# Designing a Three-Helix Binder for a DUF3006 Protein

## The target and its site

The target is a DUF3006 domain-containing protein from the bacterium Desemzia; the stretch used here may be one domain of it.

Target sequence: MKAILDRIEEGKAVLLIQDVEKEWIIDKNHLPHGSNVGDWLTIQITEGRISDMTIDQALTQEKKKTAEDLLTSIRKQPKGSKFKRK

The site brings together several surfaces. One target helix, from Lys63 to Arg75, offers an apolar stripe (Ala67, Leu70, Leu71, Ile74) edged with charge. Beside it lie strand residues Ile4, Asp6, Leu16 and Trp40, an acidic loop around Asp19 and Glu21, and a basic tail running on from Gln77.

The binder is a 91-residue minibinder. Its helix 1 and helix 2 lie against the target's helix, while a short loop and helix 3 reach Leu16 and the acidic loop.

Starting binder: SAQEIKRELKRQLEEFVRIVKEDYPDEDTPVEDDPELQKKAERLRLILEALIQFHPPIEKKLKEPIEEARKGGLTAREMIKIAEKALEVLR

The predicted pose of the binder on its target:
């Protein structure tokens, strides 16, 4: 299954699972070496526990690129406010 | 970085809520009747699509509110509700 490394707080890594509405909180030392916030991980579950965890670099780059392109589009939108701000 | 992108998208979402509440205080304005609100709806769509890349639960948690808004006709109120739900998911 796939999860994203959402944040690291006080020695804990928070993982957001792709297909369910929950977070997994693990010790950050269980992360694959070289993990960064925003990396997608492939997680193997055996008998109700994590048996393997690896960085999916291709998925990580694909998701990052998609979001960057969308953010660029957001920044290019014409102003549509009824009243000028700032 | 991915963290910087996610933080900027959250800021964009927070700004969206503030602006729509300021511009549409009665909140019952239908999107289909207001070209400026239509532009804001497109902006919201783009923000949410980008956030889904970094926060998978948003897509599932927003599916029902979005479907209900489509059935009843999208208004400023529904857009604010959708954006606020997304912010709640992002904490």
């Amino acid at each position: 299954m796939k999860a994203i490394l959402d944040r690291i707080e006080e020695g804990k890594a928070v993982l957001l699972i792709q297909d369910v509405e929950k977070e997994w909180i693990i010790d950050k030392n269980h992360l694959p070496h070289g993990s960064n916030v925003g990396d997608w991980l492939t997680i193997q579950i055996t008998e109700g526990r994590i048996s393997d965890m690896t960085i999916d670099q291709a998925l990580t780059q694909e998701k990052k690129k998609t979001a960057e392109d969308l953010l660029t589009s957001i920044r290019k939108q014409p102003k549509g406010s009824k009243f000028k701000r700032k | 970085s991915a963290q910087e992108i996610k933080r900027e998208l959250k800021r964009q979402l927070e700004e969206f809520v503030r602006i729509v509440k300021e511009d549409y205080p009665d909140e019952d304005t239908p999107v289909e009747d207001d070209p400026e609100l239509q532009k804001k709806a497109e902006r919201l769509r783009l923000i949410l699509e980008a956030l889904i890349q970094f926060h998978p639960p948003i897509e599932k948690k927003l599916k029902e509110p979005i479907e209900e808004a489509r059935k009843g006709g999208l208004t400023a109120r529904e857009m604010i509700k959708i954006a606020e739900k997304a912010l709640e998911v992002l904490r």

Everything below, structures and outcomes alike, is computed rather than measured: a model judges each interface, and no experiment has tested it. Each step mutates the working design, meaning the best one so far.

## Where helices 1 and 2 meet the target's helix

Step 1 is K39Q/F54L. Mutant K39Q/F54L; the target binding is enhanced, by prediction, so both mutations are carried forward. The binder's Phe54 touches the target's Ile4, Lys64 and Ala67; Leu54 keeps only Ala67, which the binder's Ile5 now reaches too. Perhaps the smaller leucine makes room for that shared contact. Residue 39 makes only slight contact either way, and the pair isn't separated.

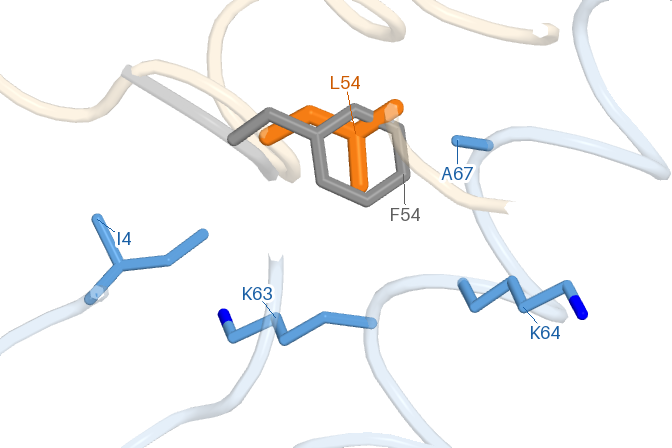
F54L on the binder, with the old side chain in gray, the new one in orange and the target's Ile4, Lys63, Lys64 and Ala67 in blue. In every panel, a dashed line is a polar contact in that particular model; the text follows the consensus of the predictions, so the two can differ.

Step 2 is I5L/L9Q. Per the model, predicted binding relative to the working design moves sharply downward, and the mutations are dropped. Before the change, the binder's Ile5 rests on the target's Lys64, Ala67 and Glu68, and Leu9 on Leu71. The model can't place the mutant with confidence, so its contacts can't be read. Polar glutamine is probably a poor partner for Leu71, but the two changes came together.

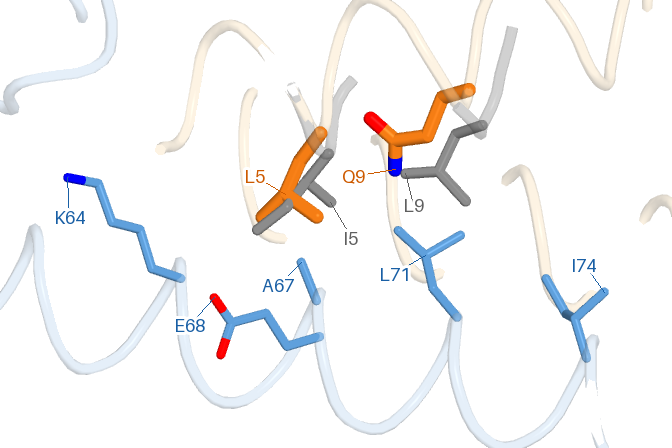
I5L/L9Q on the binder, near the target's Lys64, Ala67, Glu68, Leu71 and Ile74.

Step 3 is K40I/A50V. In simulations of the complex, this variant is predicted to bind far less favorably than the working design, which stays as it was. Residue 40 has no lasting target contact before or after. Val50 keeps Ala50's contact with the target's Leu70 and adds Ala67, but the binder's Ile5 trades Ala67 and Glu68 for Leu71, and Gln53 loses Lys63. Valine's extra bulk may disturb its neighbors, though these contacts don't account for so large a drop.

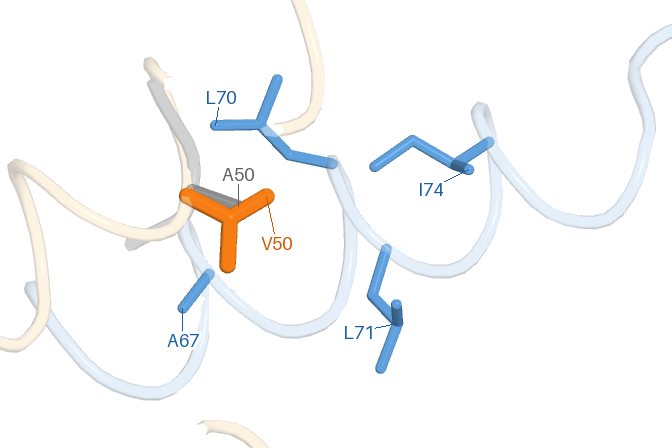
A50V on the binder, near the target's Ala67, Leu70, Leu71 and Ile74.

## The ends of the helices and the loop

Step 4 is Q3F/R43Y. On the binder, this pair gives predicted binding down versus the working design, and it is not kept. Gln3 loses its contact with the target's Val37. Arg43's side chain had hydrogen bonded to Ile74's backbone and to Gln77; Tyr43 instead rests on Ile74 and Lys79. The binder's Gln12 and Ile19 gain contacts, including a hydrogen bond between Gln12 and Lys79. Those gains apparently don't repay the lost polar ones.

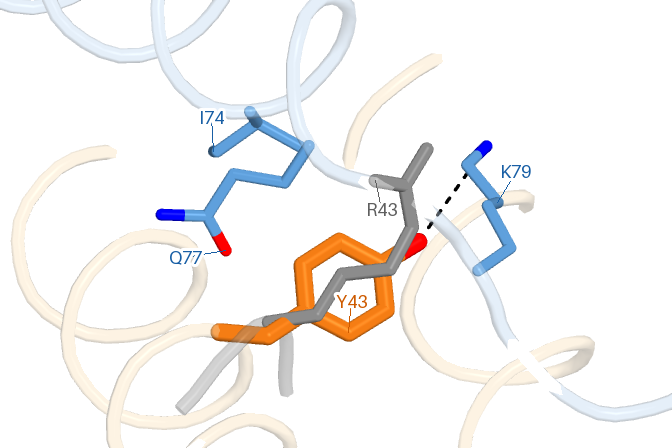
R43Y on the binder, near the target's Ile74, Gln77 and Lys79.

Step 5 is H55N. Mutant H55N; the target binding is diminished in the model's estimate, and His55 stays. This loop residue sits against the target's Leu16, and asparagine finds no steady partner there. Elsewhere, the binder's Gln53 lets go of Lys63. Asparagine is smaller and lacks the aromatic ring, which likely suits apolar Leu16 less well.

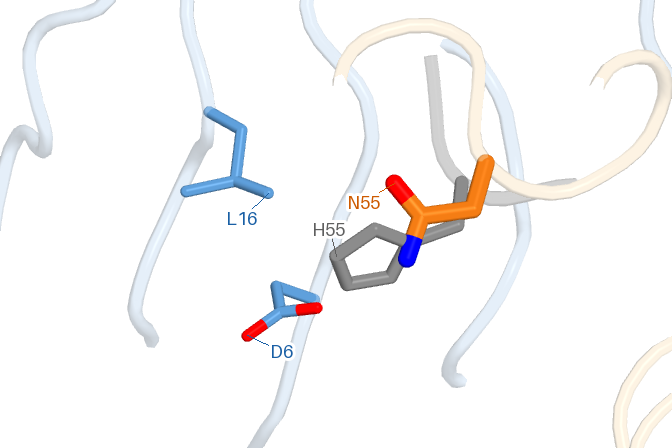
H55N in the binder's loop, near the target's Asp6 and Leu16.

Step 6 is D23E. Per the model, predicted binding relative to the working design moves neither up nor down, and Asp23 is retained. Asp23, on helix 1, only brushes the target's Arg85 and Lys86; Glu23 brushes Gly80, Ser81 and Lys84 just as loosely. The charge is unchanged and the contact slight in both cases, which fits a flat result.

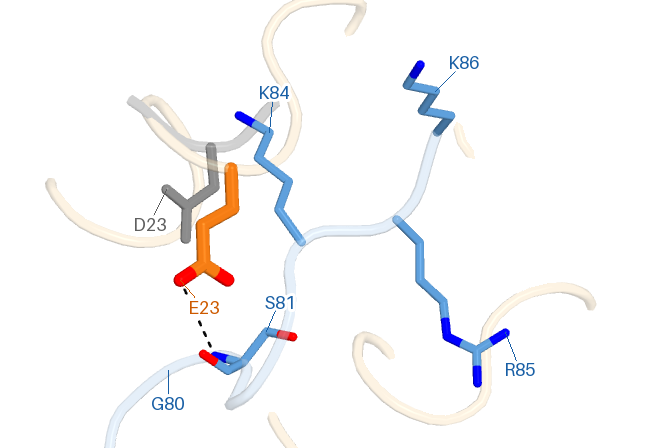
D23E on the binder, near the target's Gly80, Ser81, Lys84, Arg85 and Lys86.

## Charged positions on helices 1 and 2

Step 7 is E8R/L54F. In simulations of the complex, this variant is predicted to bind far less favorably than the working design, and neither mutation is kept. The binder's Glu8 forms a salt bridge with the target's Arg75 and also touches Leu71, while Leu54 rests on Ala67. The mutant has no trustworthy placement. Since phenylalanine already occupied position 54 in the starting design, the likelier culprit is arginine facing Arg75, like charge against like, but no variant tests it alone.

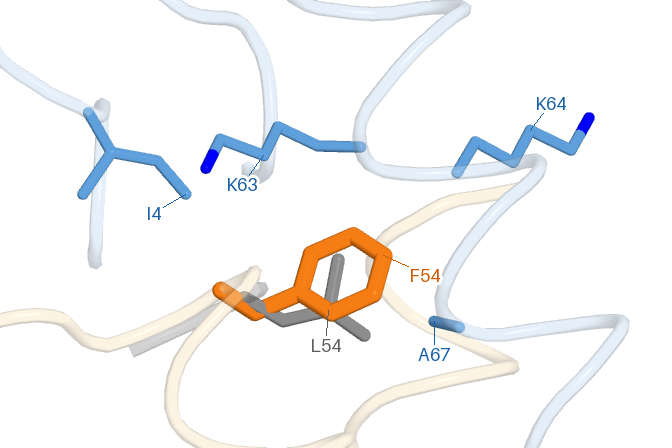
L54F on the binder, near the target's Ile4, Lys63, Lys64 and Ala67.

Step 8 is E49I. On the binder, this mutation leaves predicted binding flat versus the working design, so Glu49 remains. Both side chains rest on the target's Leu70. With isoleucine, the binder's Gln12 also reaches Ile74 and Ala50 reaches Ala67. An apolar side chain should suit Leu70, yet these extra contacts bring no visible benefit, and the model doesn't show why.

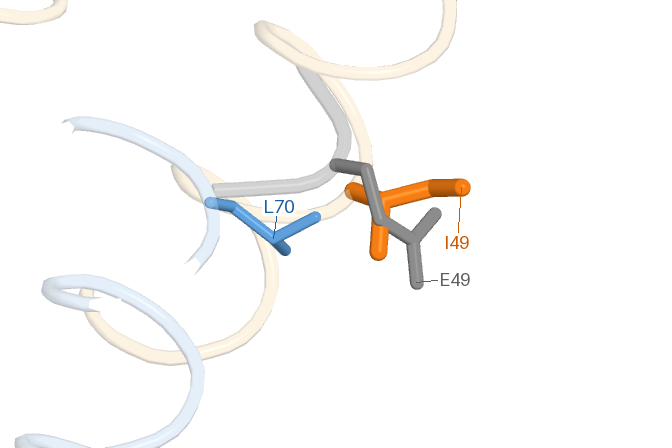
E49I on the binder, near the target's Leu70.

Step 9 is Q3M/K6E. Mutant Q3M/K6E; the target binding is diminished, as predicted, and the working design stands. Gln3 again loses the target's Val37. Lys6 had a salt bridge with Asp6, whereas Glu6 has no steady contact, as expected when negative meets negative. The binder's Gln53 and His55 also lose Lys63 and Leu16. The pair can't be untangled.

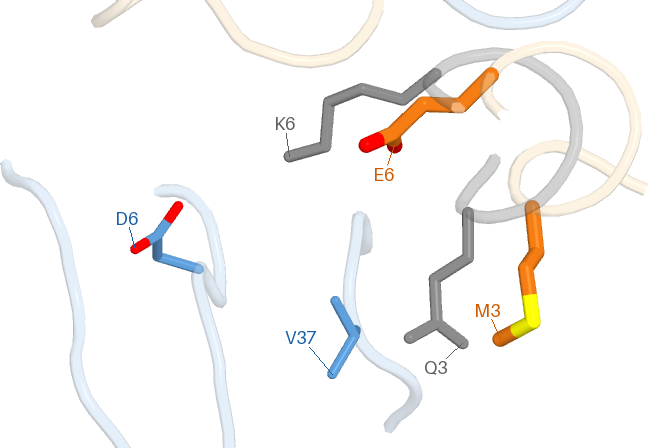
Q3M/K6E on the binder, near the target's Asp6 and Val37.

Step 10 is A2R/R43N. Per the model, predicted binding relative to the working design moves downward, and both mutations are dropped. Arg2 gains a salt bridge with the target's Asp6 and a contact with Ile4. Asn43 keeps Gln77 in reach but loses both of Arg43's hydrogen bonds. Some contacts appear elsewhere, while the binder's Gln3 leaves Val37 and Ile5 leaves Ala67. Asparagine's shorter, uncharged side chain may simply not replace arginine, though A2R could share the blame.

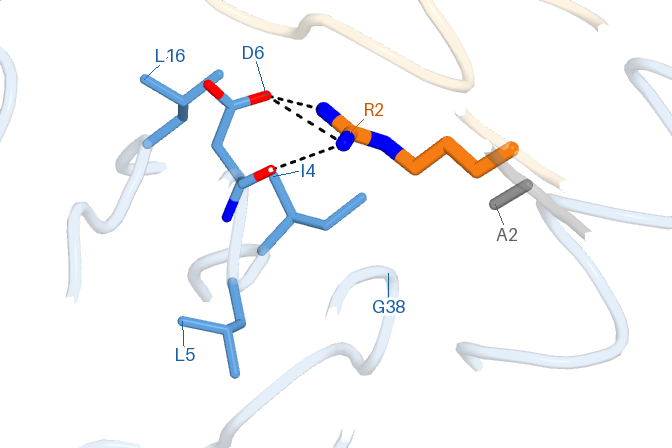
A2R on the binder, near the target's Ile4, Leu5, Asp6, Leu16 and Gly38.

## Helix 3 and the acidic loop, with a return to helix 2

Step 11 is P57L. In simulations of the complex, this variant is predicted to bind more favorably than the working design, and Leu57 is carried forward. At the start of helix 3, Pro57 touches only the target's Leu16; Leu57 keeps that and adds Glu21 and Lys22. The binder's Gln12, Leu54 and Pro56 gain contacts too. A larger, flexible apolar side chain plausibly covers more of this surface.

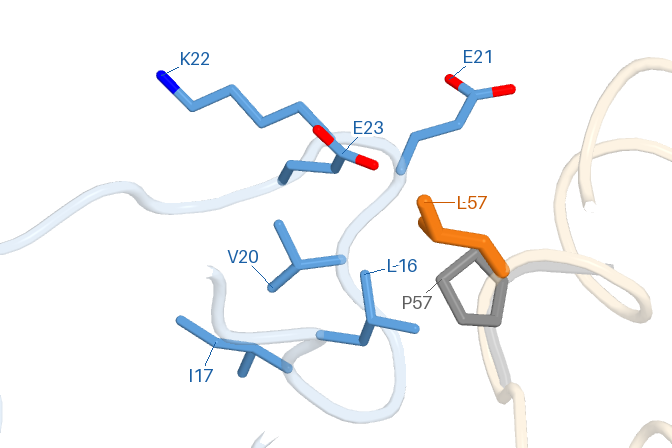
P57L on the binder, near the target's Leu16, Ile17, Val20, Glu21, Lys22 and Glu23.

Step 12 is A50P. On the binder, this mutation puts predicted binding far down versus the working design, and Ala50 stays. Ala50 sits within helix 2 against the target's Leu70. The model finds no dependable placement for the proline variant. Proline tends to break helices, which is a likely reason.

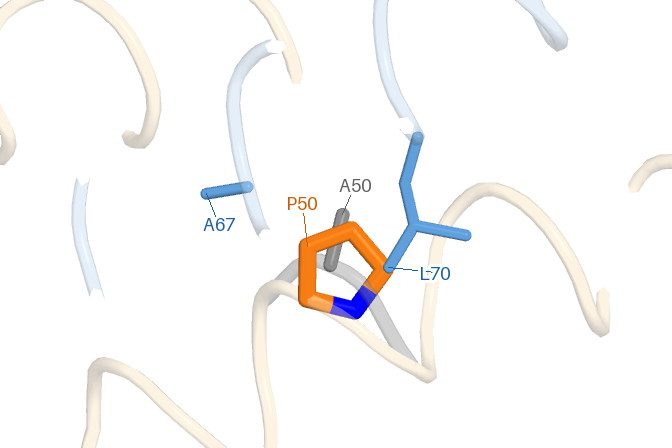
A50P laid onto the earlier design's pose, near the target's Ala67 and Leu70.

Step 13 is K60E. Mutant K60E; the target binding is diminished, again by prediction, and Lys60 stays. The binder's Lys60 rests on the target's Asp19 and Glu21. Glu60 loses Asp19 and faces Glu21 with the same charge, so repulsion probably replaces attraction.

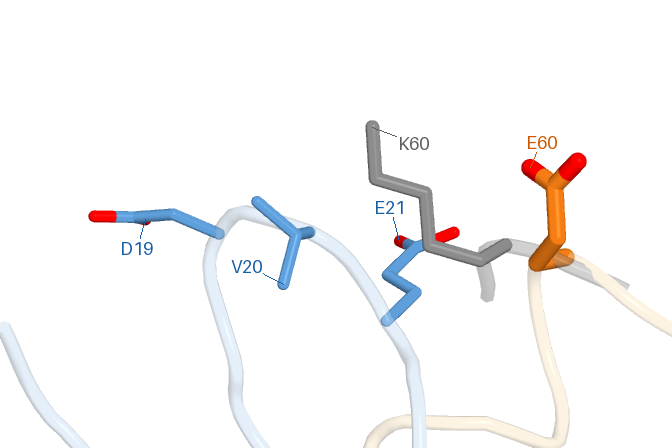
K60E on the binder, near the target's Asp19, Val20 and Glu21.

## Back to the apolar stripe

Step 14 is I5E. Per the model, predicted binding relative to the working design moves sharply downward, and Ile5 stays. Ile5 had covered the target's Ala67 and Glu68. Glu5 shifts to Leu71 and sits near Glu68 with matching charge. The binder's Leu9 gains Leu71, but Glu8 loses its packing on Arg75 and Leu54 its contact with Lys63. A charge here seems to cost both apolar cover and electrostatic comfort.

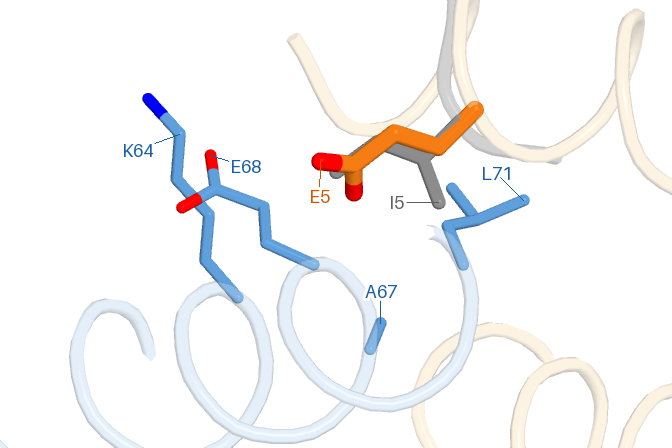
I5E on the binder, near the target's Lys64, Ala67, Glu68 and Leu71.

Step 15 is L9G/L57E. In simulations of the complex, this variant is predicted to bind far less favorably than the working design, which is unchanged. Leu9 lightly touches the target's Leu71 and Ile74, and Leu57 covers Leu16, Glu21 and Lys22. The mutant's pose is too uncertain to read. Glycine removes an apolar side chain and Glu57 would bring negative charge toward Glu21; either could hurt, and nothing separates them.

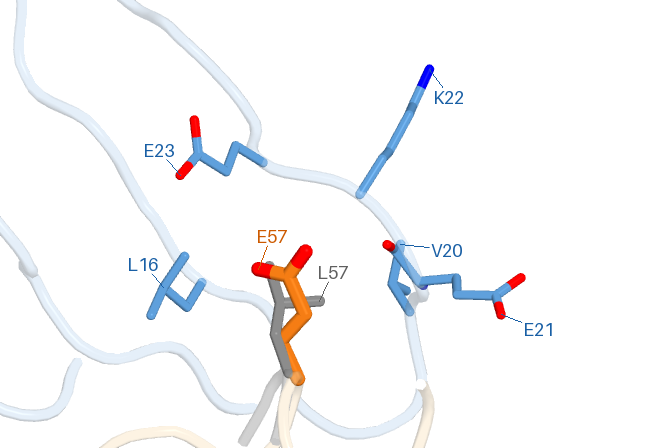
L57E laid onto the earlier design's pose, near the target's Leu16, Val20, Glu21, Lys22 and Glu23.

Step 16 is E49I, now tried alongside Leu57. On the binder, this mutation puts predicted binding up versus the working design, and Ile49 is carried forward. Again the contact with the target's Leu70 is kept. The binder's Leu9 gains Leu71 and Glu15 gains Lys79, while Arg43 lets go of Gln77. Apolar against apolar is a sensible match, but the contacts don't show why the same mutation was flat before P57L.

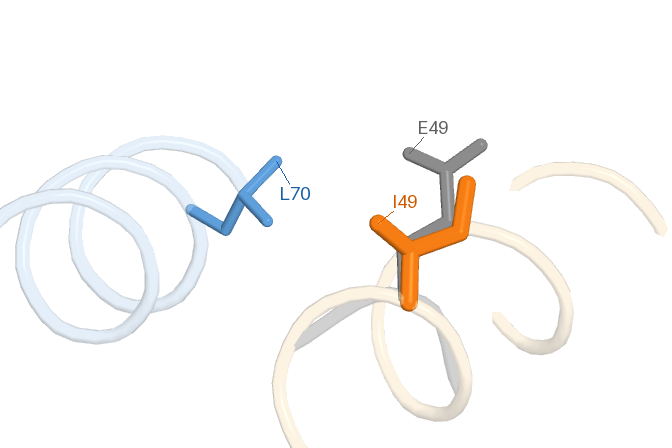
E49I on the binder, near the target's Leu70.

## The finished complex

The best design overall is the one left after E49I. It carries K39Q/F54L, P57L and E49I, and its predicted binding is far better than the starting design's.

Final binder: SAQEIKRELKRQLEEFVRIVKEDYPDEDTPVEDDPELQQKAERLRLILIALIQLHPLIEKKLKEPIEEARKGGLTAREMIKIAEKALEVLR

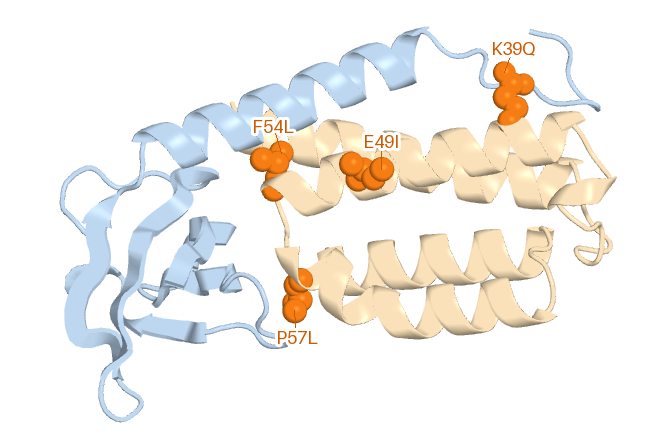
The whole final complex, with the target in pale blue, the binder in pale orange and the side chains that differ from the start as orange spheres.

## What this target wants from a binder

The predictions favor an apolar seam along the target's helix. On the binder, Ile5 covers Lys64, Ala67 and Glu68, Leu9 covers Leu71, and Leu46 and Ile47 meet Ile74. Glutamic acid at position 5 fares badly on its own; changes at position 9 fare badly too, though only in company. Position 50 favors small alanine: proline fails alone, and valine fails alongside K40I. Position 49 accepts isoleucine over Leu70, with a predicted benefit that depends on the rest of the design.

Around the seam, charges should be opposite. The models favor Lys6 toward the target's Asp6, Glu8 toward Arg75, Glu15 toward Lys79, and Lys60 and Lys61 toward the acidic loop. Reversal at position 60 hurts by itself; at 6 and 8 the evidence comes from paired mutations. Arg43 is best left alone, since both replacements lose its hydrogen bond to Ile74's backbone and rank lower, again in pairs. Gln3 near Val37 carries the same caution.

At the Leu16 edge, His55 and Leu57 are favored. Avoid trading His55 for asparagine, and be wary of acid at position 57. Above all, new contacts alone are no guarantee: several variants gain some and are still predicted to bind less well.